Side-chain replacements in a nanobody designed against a DUF1292 protein

The target is a DUF1292 domain-containing protein from Bacillaceae, possibly a single domain of it. Its site combines hydrophobic strand and helix surfaces with acidic loops.

Target: MEKVKVGEIFTLIGEDDQEQDIEVLATLTLEGNDYAAVAFADDVREQSQEDMDIFFLKVDSEGDLTGIDDDNEFAKVSTAFSENMG

Starting nanobody: EVQLVESGGGLVQPGGSLRLSCAASGFTSSFGLMGWFRQAPGQEREFVAWIYLLDGRPYYSDSAKGRFTISRDNAKNTVYLQMNSLKPEDTGVYFCAKPHYSISTGEDYTSWGQGTQVTVSS

In silico complex, binder last:
Amino acid sequence: MEKVKVGEIFTLIGEDDQEQDIEVLATLTLEGNDYAAVAFADDVREQSQEDMDIFFLKVDSEGDLTGIDDDNEFAKVSTAFSENMG
Amino acid sequence: EVQLVESGGGLVQPGGSLRLSCAASGFTSSFGLMGWFRQAPGQEREFVAWIYLLDGRPYYSDSAKGRFTISRDNAKNTVYLQMNSLKPEDTGVYFCAKPHYSISTGEDYTSWGQGTQVTVSS
């Protein structure tokens, strides 16, 4: 069962308690773990931008997005997304 | 449009240190990833480090852990790679990288700098 879907909106809370909505652009399963490529929802909504910043996050067991803590895991995920999103 | 300019490369003896800089221009703010890759002659480009600009969280390759430190200065749109305890195998061209995504085409796009040469030799 997929817990995170393309187009789904999550809220990040950054420094100074500023909230930022992110949108899932793509998902990937790698070695039994689920991951998401996301961008800020405001950037997605504008649609006139040619480039957006993207993040790679991990889907936890509760279906929330969290950072990827392991450096080797992150390298594998970032490489895999480049191949899938291209 | 984003442009990336690397600096700080040079010739250094084994055990020495260098600090690389990558300045991003054409972009007023960035919250995503920036990082470093390197390429030795006759080899494929390999990952060295990433950093998230939003919170400064770093990621390192096995070869970089414990010797290299990536950091950022968001006011200057610049990331740094502090390289200590350099070894001859660290020799190569170091490229700054910044991933992007175009929602209109559904394609990722990575901006790359032109590279800065690091040479570690006795």

Numbering is sequential along each chain, not an antibody scheme. All structures and binding changes are computed, not measured. Each step makes replacements in the running best, initially the starting nanobody.

Step 1 combines R57→S and Y101→M. R57 has no steady partner, while Y101, in CDR3, lies against target L25, M52 and I54. With this pair, the binder is predicted to bind less avidly. No reliable pose emerges, so the cause stays open.

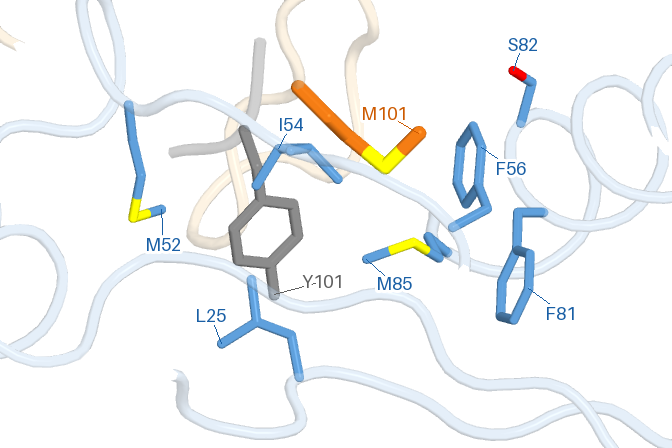
Y101→M near target L25, M52 and I54, with the old side chain gray, the new one orange and target residues blue. These views use one predicted model apiece and draw its polar contacts as dashes; some don't hold up in repeat predictions, and the text doesn't count them.

Step 2 makes L33→F and Y109→R. L33, in CDR1, meets target F56 and F74, and Y109 grazes target D51. In this variant, the modelled bond with the target is weaker than in the running best. Its placement is uncertain, though a ring at 33 may crowd the target's aromatics.

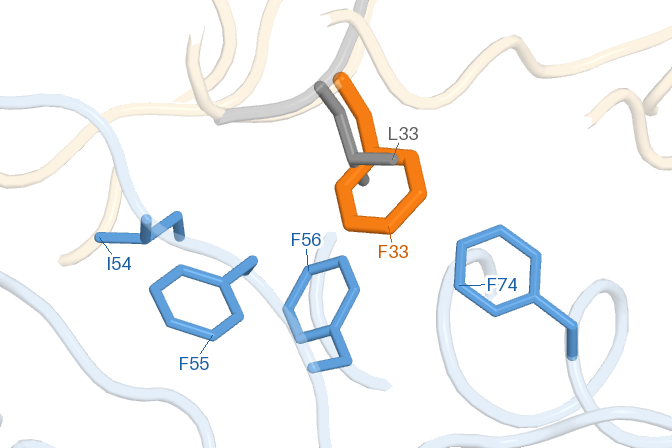
L33→F near target F56 and F74.

Step 3 makes I103→F, where the CDR3 isoleucine touches target V44 and M52. Once it is in the sequence, affinity is expected to be lower. The new contacts are unresolved, but a rigid ring plausibly fits this spot poorly.

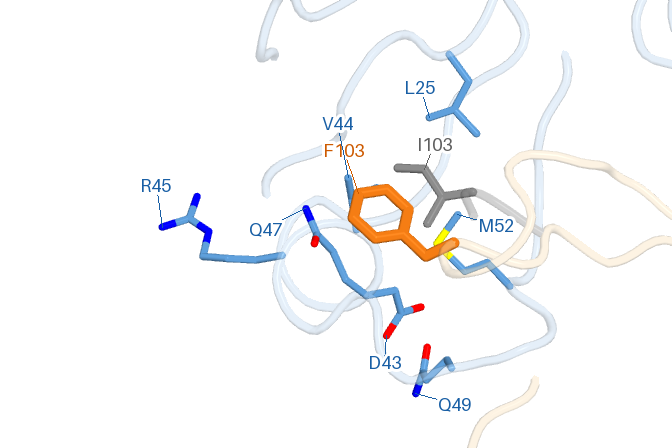
I103→F, overlaid on the earlier pose, near target V44 and M52.

Step 4 joins Y52→L, R57→L and H100→I. Y52, in CDR2, touches target F55 and F74 and hydrogen-bonds to the target F56 backbone; R57 is unengaged, and H100 meets target D51. With these, the binder is predicted to bind about as before. L52 keeps only target F55, L57 stays free and I100 keeps target D51. New hydrogen bonds, from binder S29 to target D43 and between the backbones of binder L33 and target I54, may offset the losses. The starting design stays the running best.

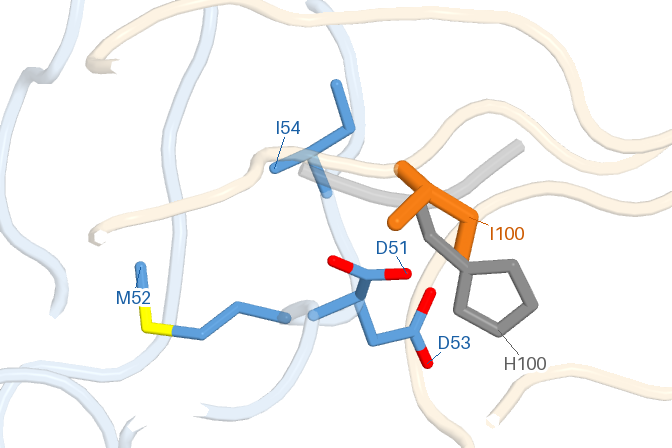
H100→I near target D51 and M52.

Step 5 pairs Y52→M with D108→W, changing that same tyrosine and a CDR3 aspartate resting on target M85. In this variant, computed binding is weaker than in the running best. Without a dependable pose, neither replacement can be singled out.

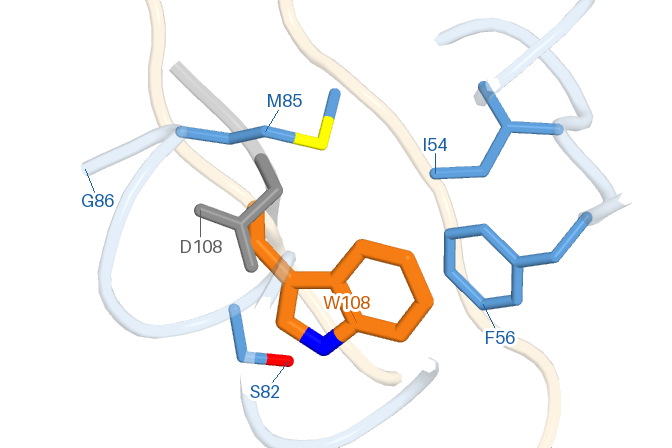
D108→W near target I54, F56 and M85.

Step 6 makes P99→T, Y101→I and Y109→E. P99 touches target I54, Y101 covers target L25, M52 and I54, and Y109 brushes target D51. Once these are in, predicted affinity is lower. The geometry is unsettled, although an added carboxylate near an acidic loop could be repelled.

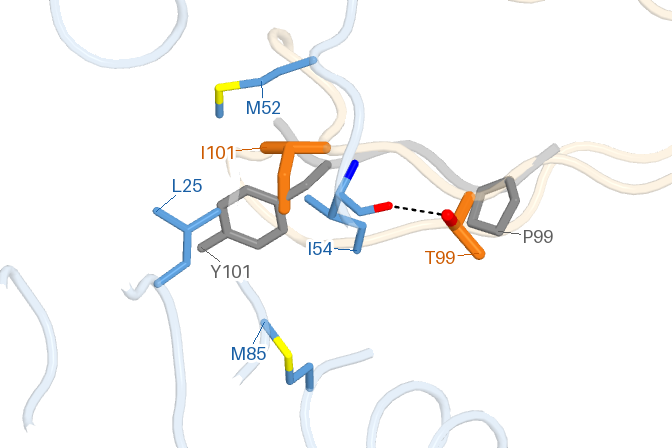
Y101→I and P99→T near target L25, M52 and I54.

Step 7 combines Y101→I with G106→R and D108→L. Y101 sits as above, G106 has no steady partner and D108 meets target M85. With these, the binder is expected to bind much as before, and the running best stands. I101 preserves the tyrosine's contacts, including backbone pairing with target M52, suggesting that the ring is dispensable. R106 skims target V44, and L108 reaches target I54 and M85.

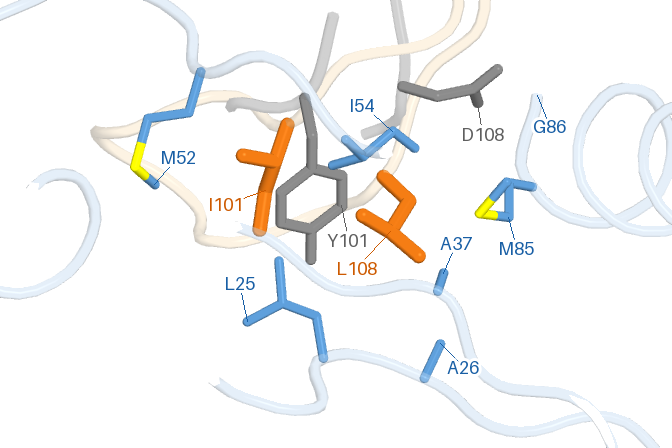
Y101→I and D108→L near target L25, M52, I54 and M85.

Step 8 makes F31→T and P99→L. F31, in CDR1, lies on target F40 and F55, its backbone bonding to target D53; P99 touches target I54. In this variant, the predicted bond is stronger, and it becomes the running best. T31 keeps target F40 and hydrogen-bonds to D53, L99 spans target I54 and F56, and binder D108 gains a bond to target S82. Either the hydroxyl or the added hydrophobic reach could be responsible.

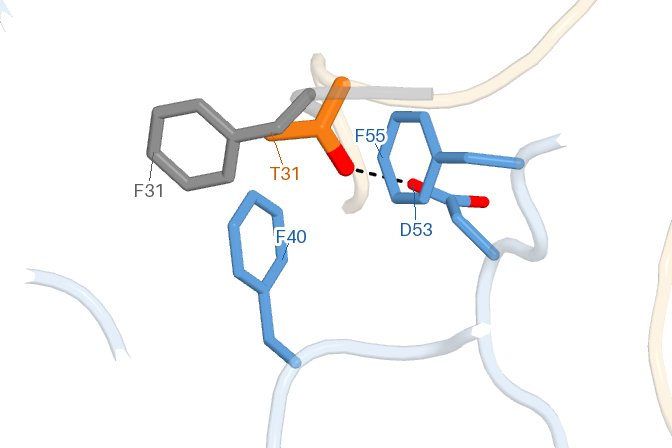
F31→T near target F40, D53 and F55.

Step 9 makes T31→F and S102→Y. T31 engages target F40 and D53, while S102 only grazes target E50 and D51. Once both are in, computed affinity is far lower, with no trustworthy pose. Losing the threonine's hydrogen bond or crowding the acidic loop might contribute.

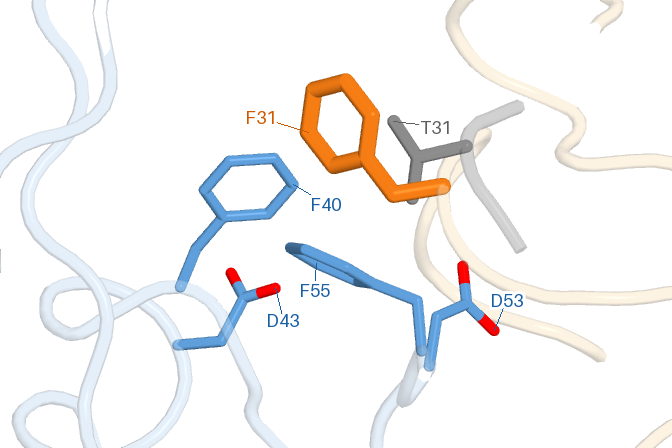
T31→F near target F40 and D53.

Step 10 pairs Y52→F with S102→K, replacing the tyrosine bonded to the target F56 backbone and the serine beside target E50 and D51. With these, the binder is predicted to bind far less avidly. The complex is too uncertain to show why.

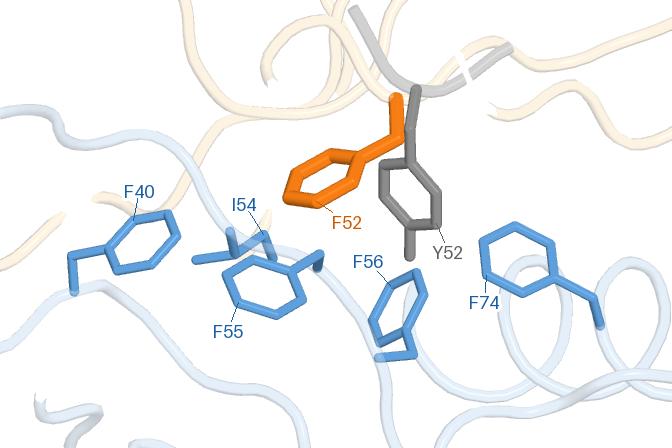
Y52→F near target F55, F56 and F74.

Step 11 makes W50→N and L99→S. W50, in CDR2, rests on target F74, and L99 on target I54 and F56. In this variant, modelled binding is far weaker than in the running best. No contacts can be assigned, but smaller polar side chains probably leave hydrophobic surface uncovered.

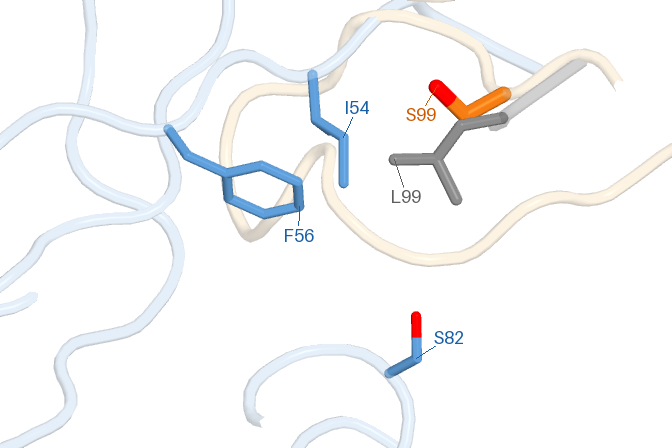
L99→S, overlaid on the earlier pose, near target I54 and F56.

Step 12 joins S29→R, L33→Y and H100→W. S29 bonds to target D53, L33 meets target F56 and F74, and H100 brushes target M52 and I54. Once these are in, expected affinity is lower. R29 forms a salt bridge with target D43, Y33 meets target F55 and F74, and W100 lies on target D51 and M52. However, binder G32 and Y52 lose their hydrogen bonds to target D53 and F56, suggesting that the added bulk displaces existing anchors.

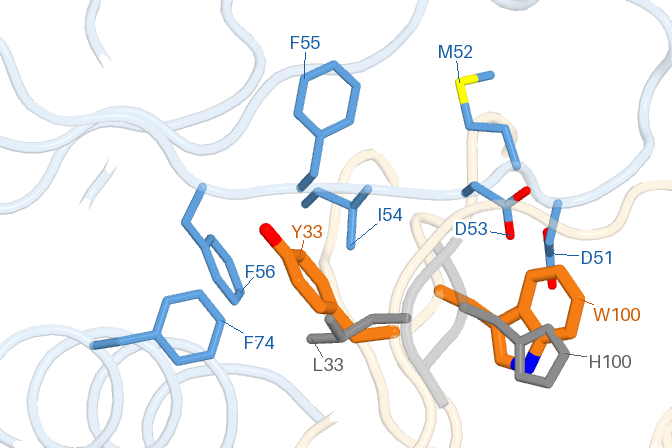
L33→Y and H100→W near target D51, M52, F55 and F74.

Step 13 makes Y52→F alone, removing the hydroxyl that bonds to the target F56 backbone. With it, the binder is predicted to bind less avidly. F52 touches only target F55, and binder G32 and Y59 lose their bonds to target D53 and I68, despite new packing elsewhere. The hydroxyl probably helps seat the binder, a role that other new bonds may have covered in step 4.

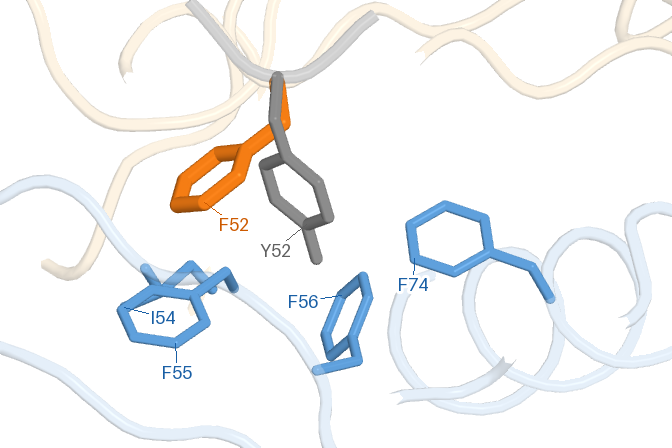
Y52→F near target I54, F55, F56 and F74.

Step 14 makes Y59→R and L99→F. Y59, in CDR2, bonds to the target I68 backbone and lies against target D71 and F74; L99 meets target I54 and F56. In this variant, the computed bond is far weaker. No pose is credible, so lost tyrosine contacts and crowding at 99 both remain possible causes.

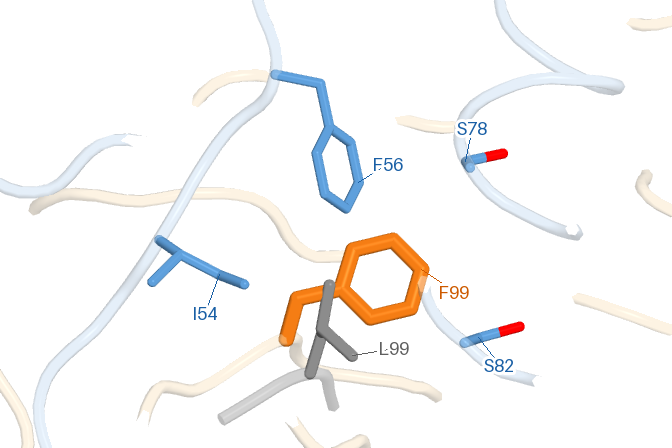
L99→F near target I54 and F56.

Step 15 makes D108→I alone. The aspartate hydrogen-bonds to target S82 and touches target M85. Once isoleucine is in, predicted affinity is far higher, giving a new running best. I108 settles against target I54 and F81, and binder W50 gains a bond to target S78. This hydrophobic patch likely prefers an aliphatic group to a charge. Hydrophobicity is no guarantee, since tryptophan and leucine here, alongside other replacements, brought no gain.

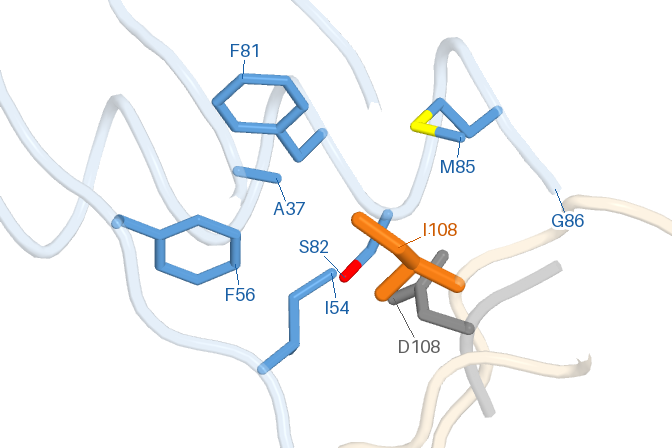
D108→I near target I54, F81, S82 and M85.

Step 16 combines L99→E, I103→K and E107→T. L99 now touches target F56, I103 meets target E50 and M52, and E107 has no steady partner. With these, the binder is expected to bind more avidly, and all are carried forward. E99 hydrogen-bonds to target S82, T107 rests on target E83, and K103 bonds to the backbone of target D43, V44, E46 and Q49. A flexible lysine plausibly suits these carbonyls while retaining the packing, although its share is not isolated.

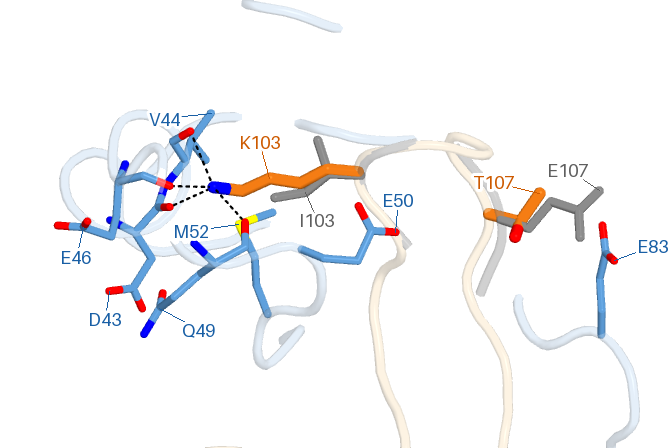
I103→K and E107→T near target D43, V44, E46, Q49 and E83.

Step 17 makes P58→Y, Y59→R and E99→N. P58 grazes target D71, Y59 engages target I68, D71 and F74, and E99 bonds to target S82. In this variant, predicted binding is far weaker than in the running best, and the pose is indeterminate. Sharing Y59→R with step 14 implicates that replacement without isolating it.

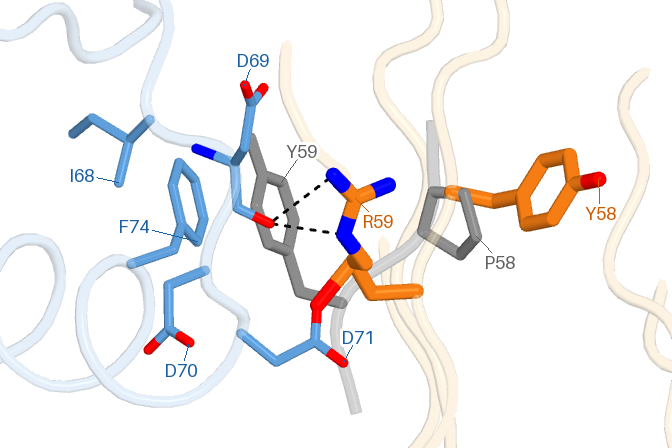
Y59→R and P58→Y near target I68, D71 and F74.

The best design overall comes from step 16. It carries F31→T, P99→E, I103→K, E107→T and D108→I, and is predicted to bind far more strongly than the start, with a confidently modelled interface.

Final nanobody: EVQLVESGGGLVQPGGSLRLSCAASGFTSSTGLMGWFRQAPGQEREFVAWIYLLDGRPYYSDSAKGRFTISRDNAKNTVYLQMNSLKPEDTGVYFCAKEHYSKSTGTIYTSWGQGTQVTVSS

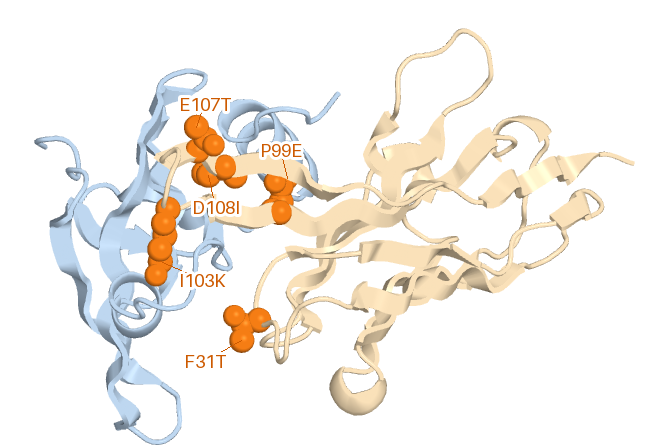
The final complex, with the target pale blue, the binder pale orange and side chains that differ from the start as orange spheres.

The predictions favor a binder that covers the target's hydrophobic center and hydrogen-bonds around it. The clearest preferences, each tested alone, are isoleucine at 108, against target I54 and F81, and tyrosine over phenylalanine at 52, bonding to the target F56 backbone. Binder L33, W50 and Y59 surround target F74, while position 101 appears to accept tyrosine or isoleucine over target L25, M52 and I54. Grouped replacements support threonine at 31 beside target D53, glutamate at 99 beside target S82, and lysine at 103 among target backbone carbonyls. The predictions disfavor phenylalanine at 103 and, less certainly, aromatics at 33, large side chains at 102, and giving up W50 or Y59.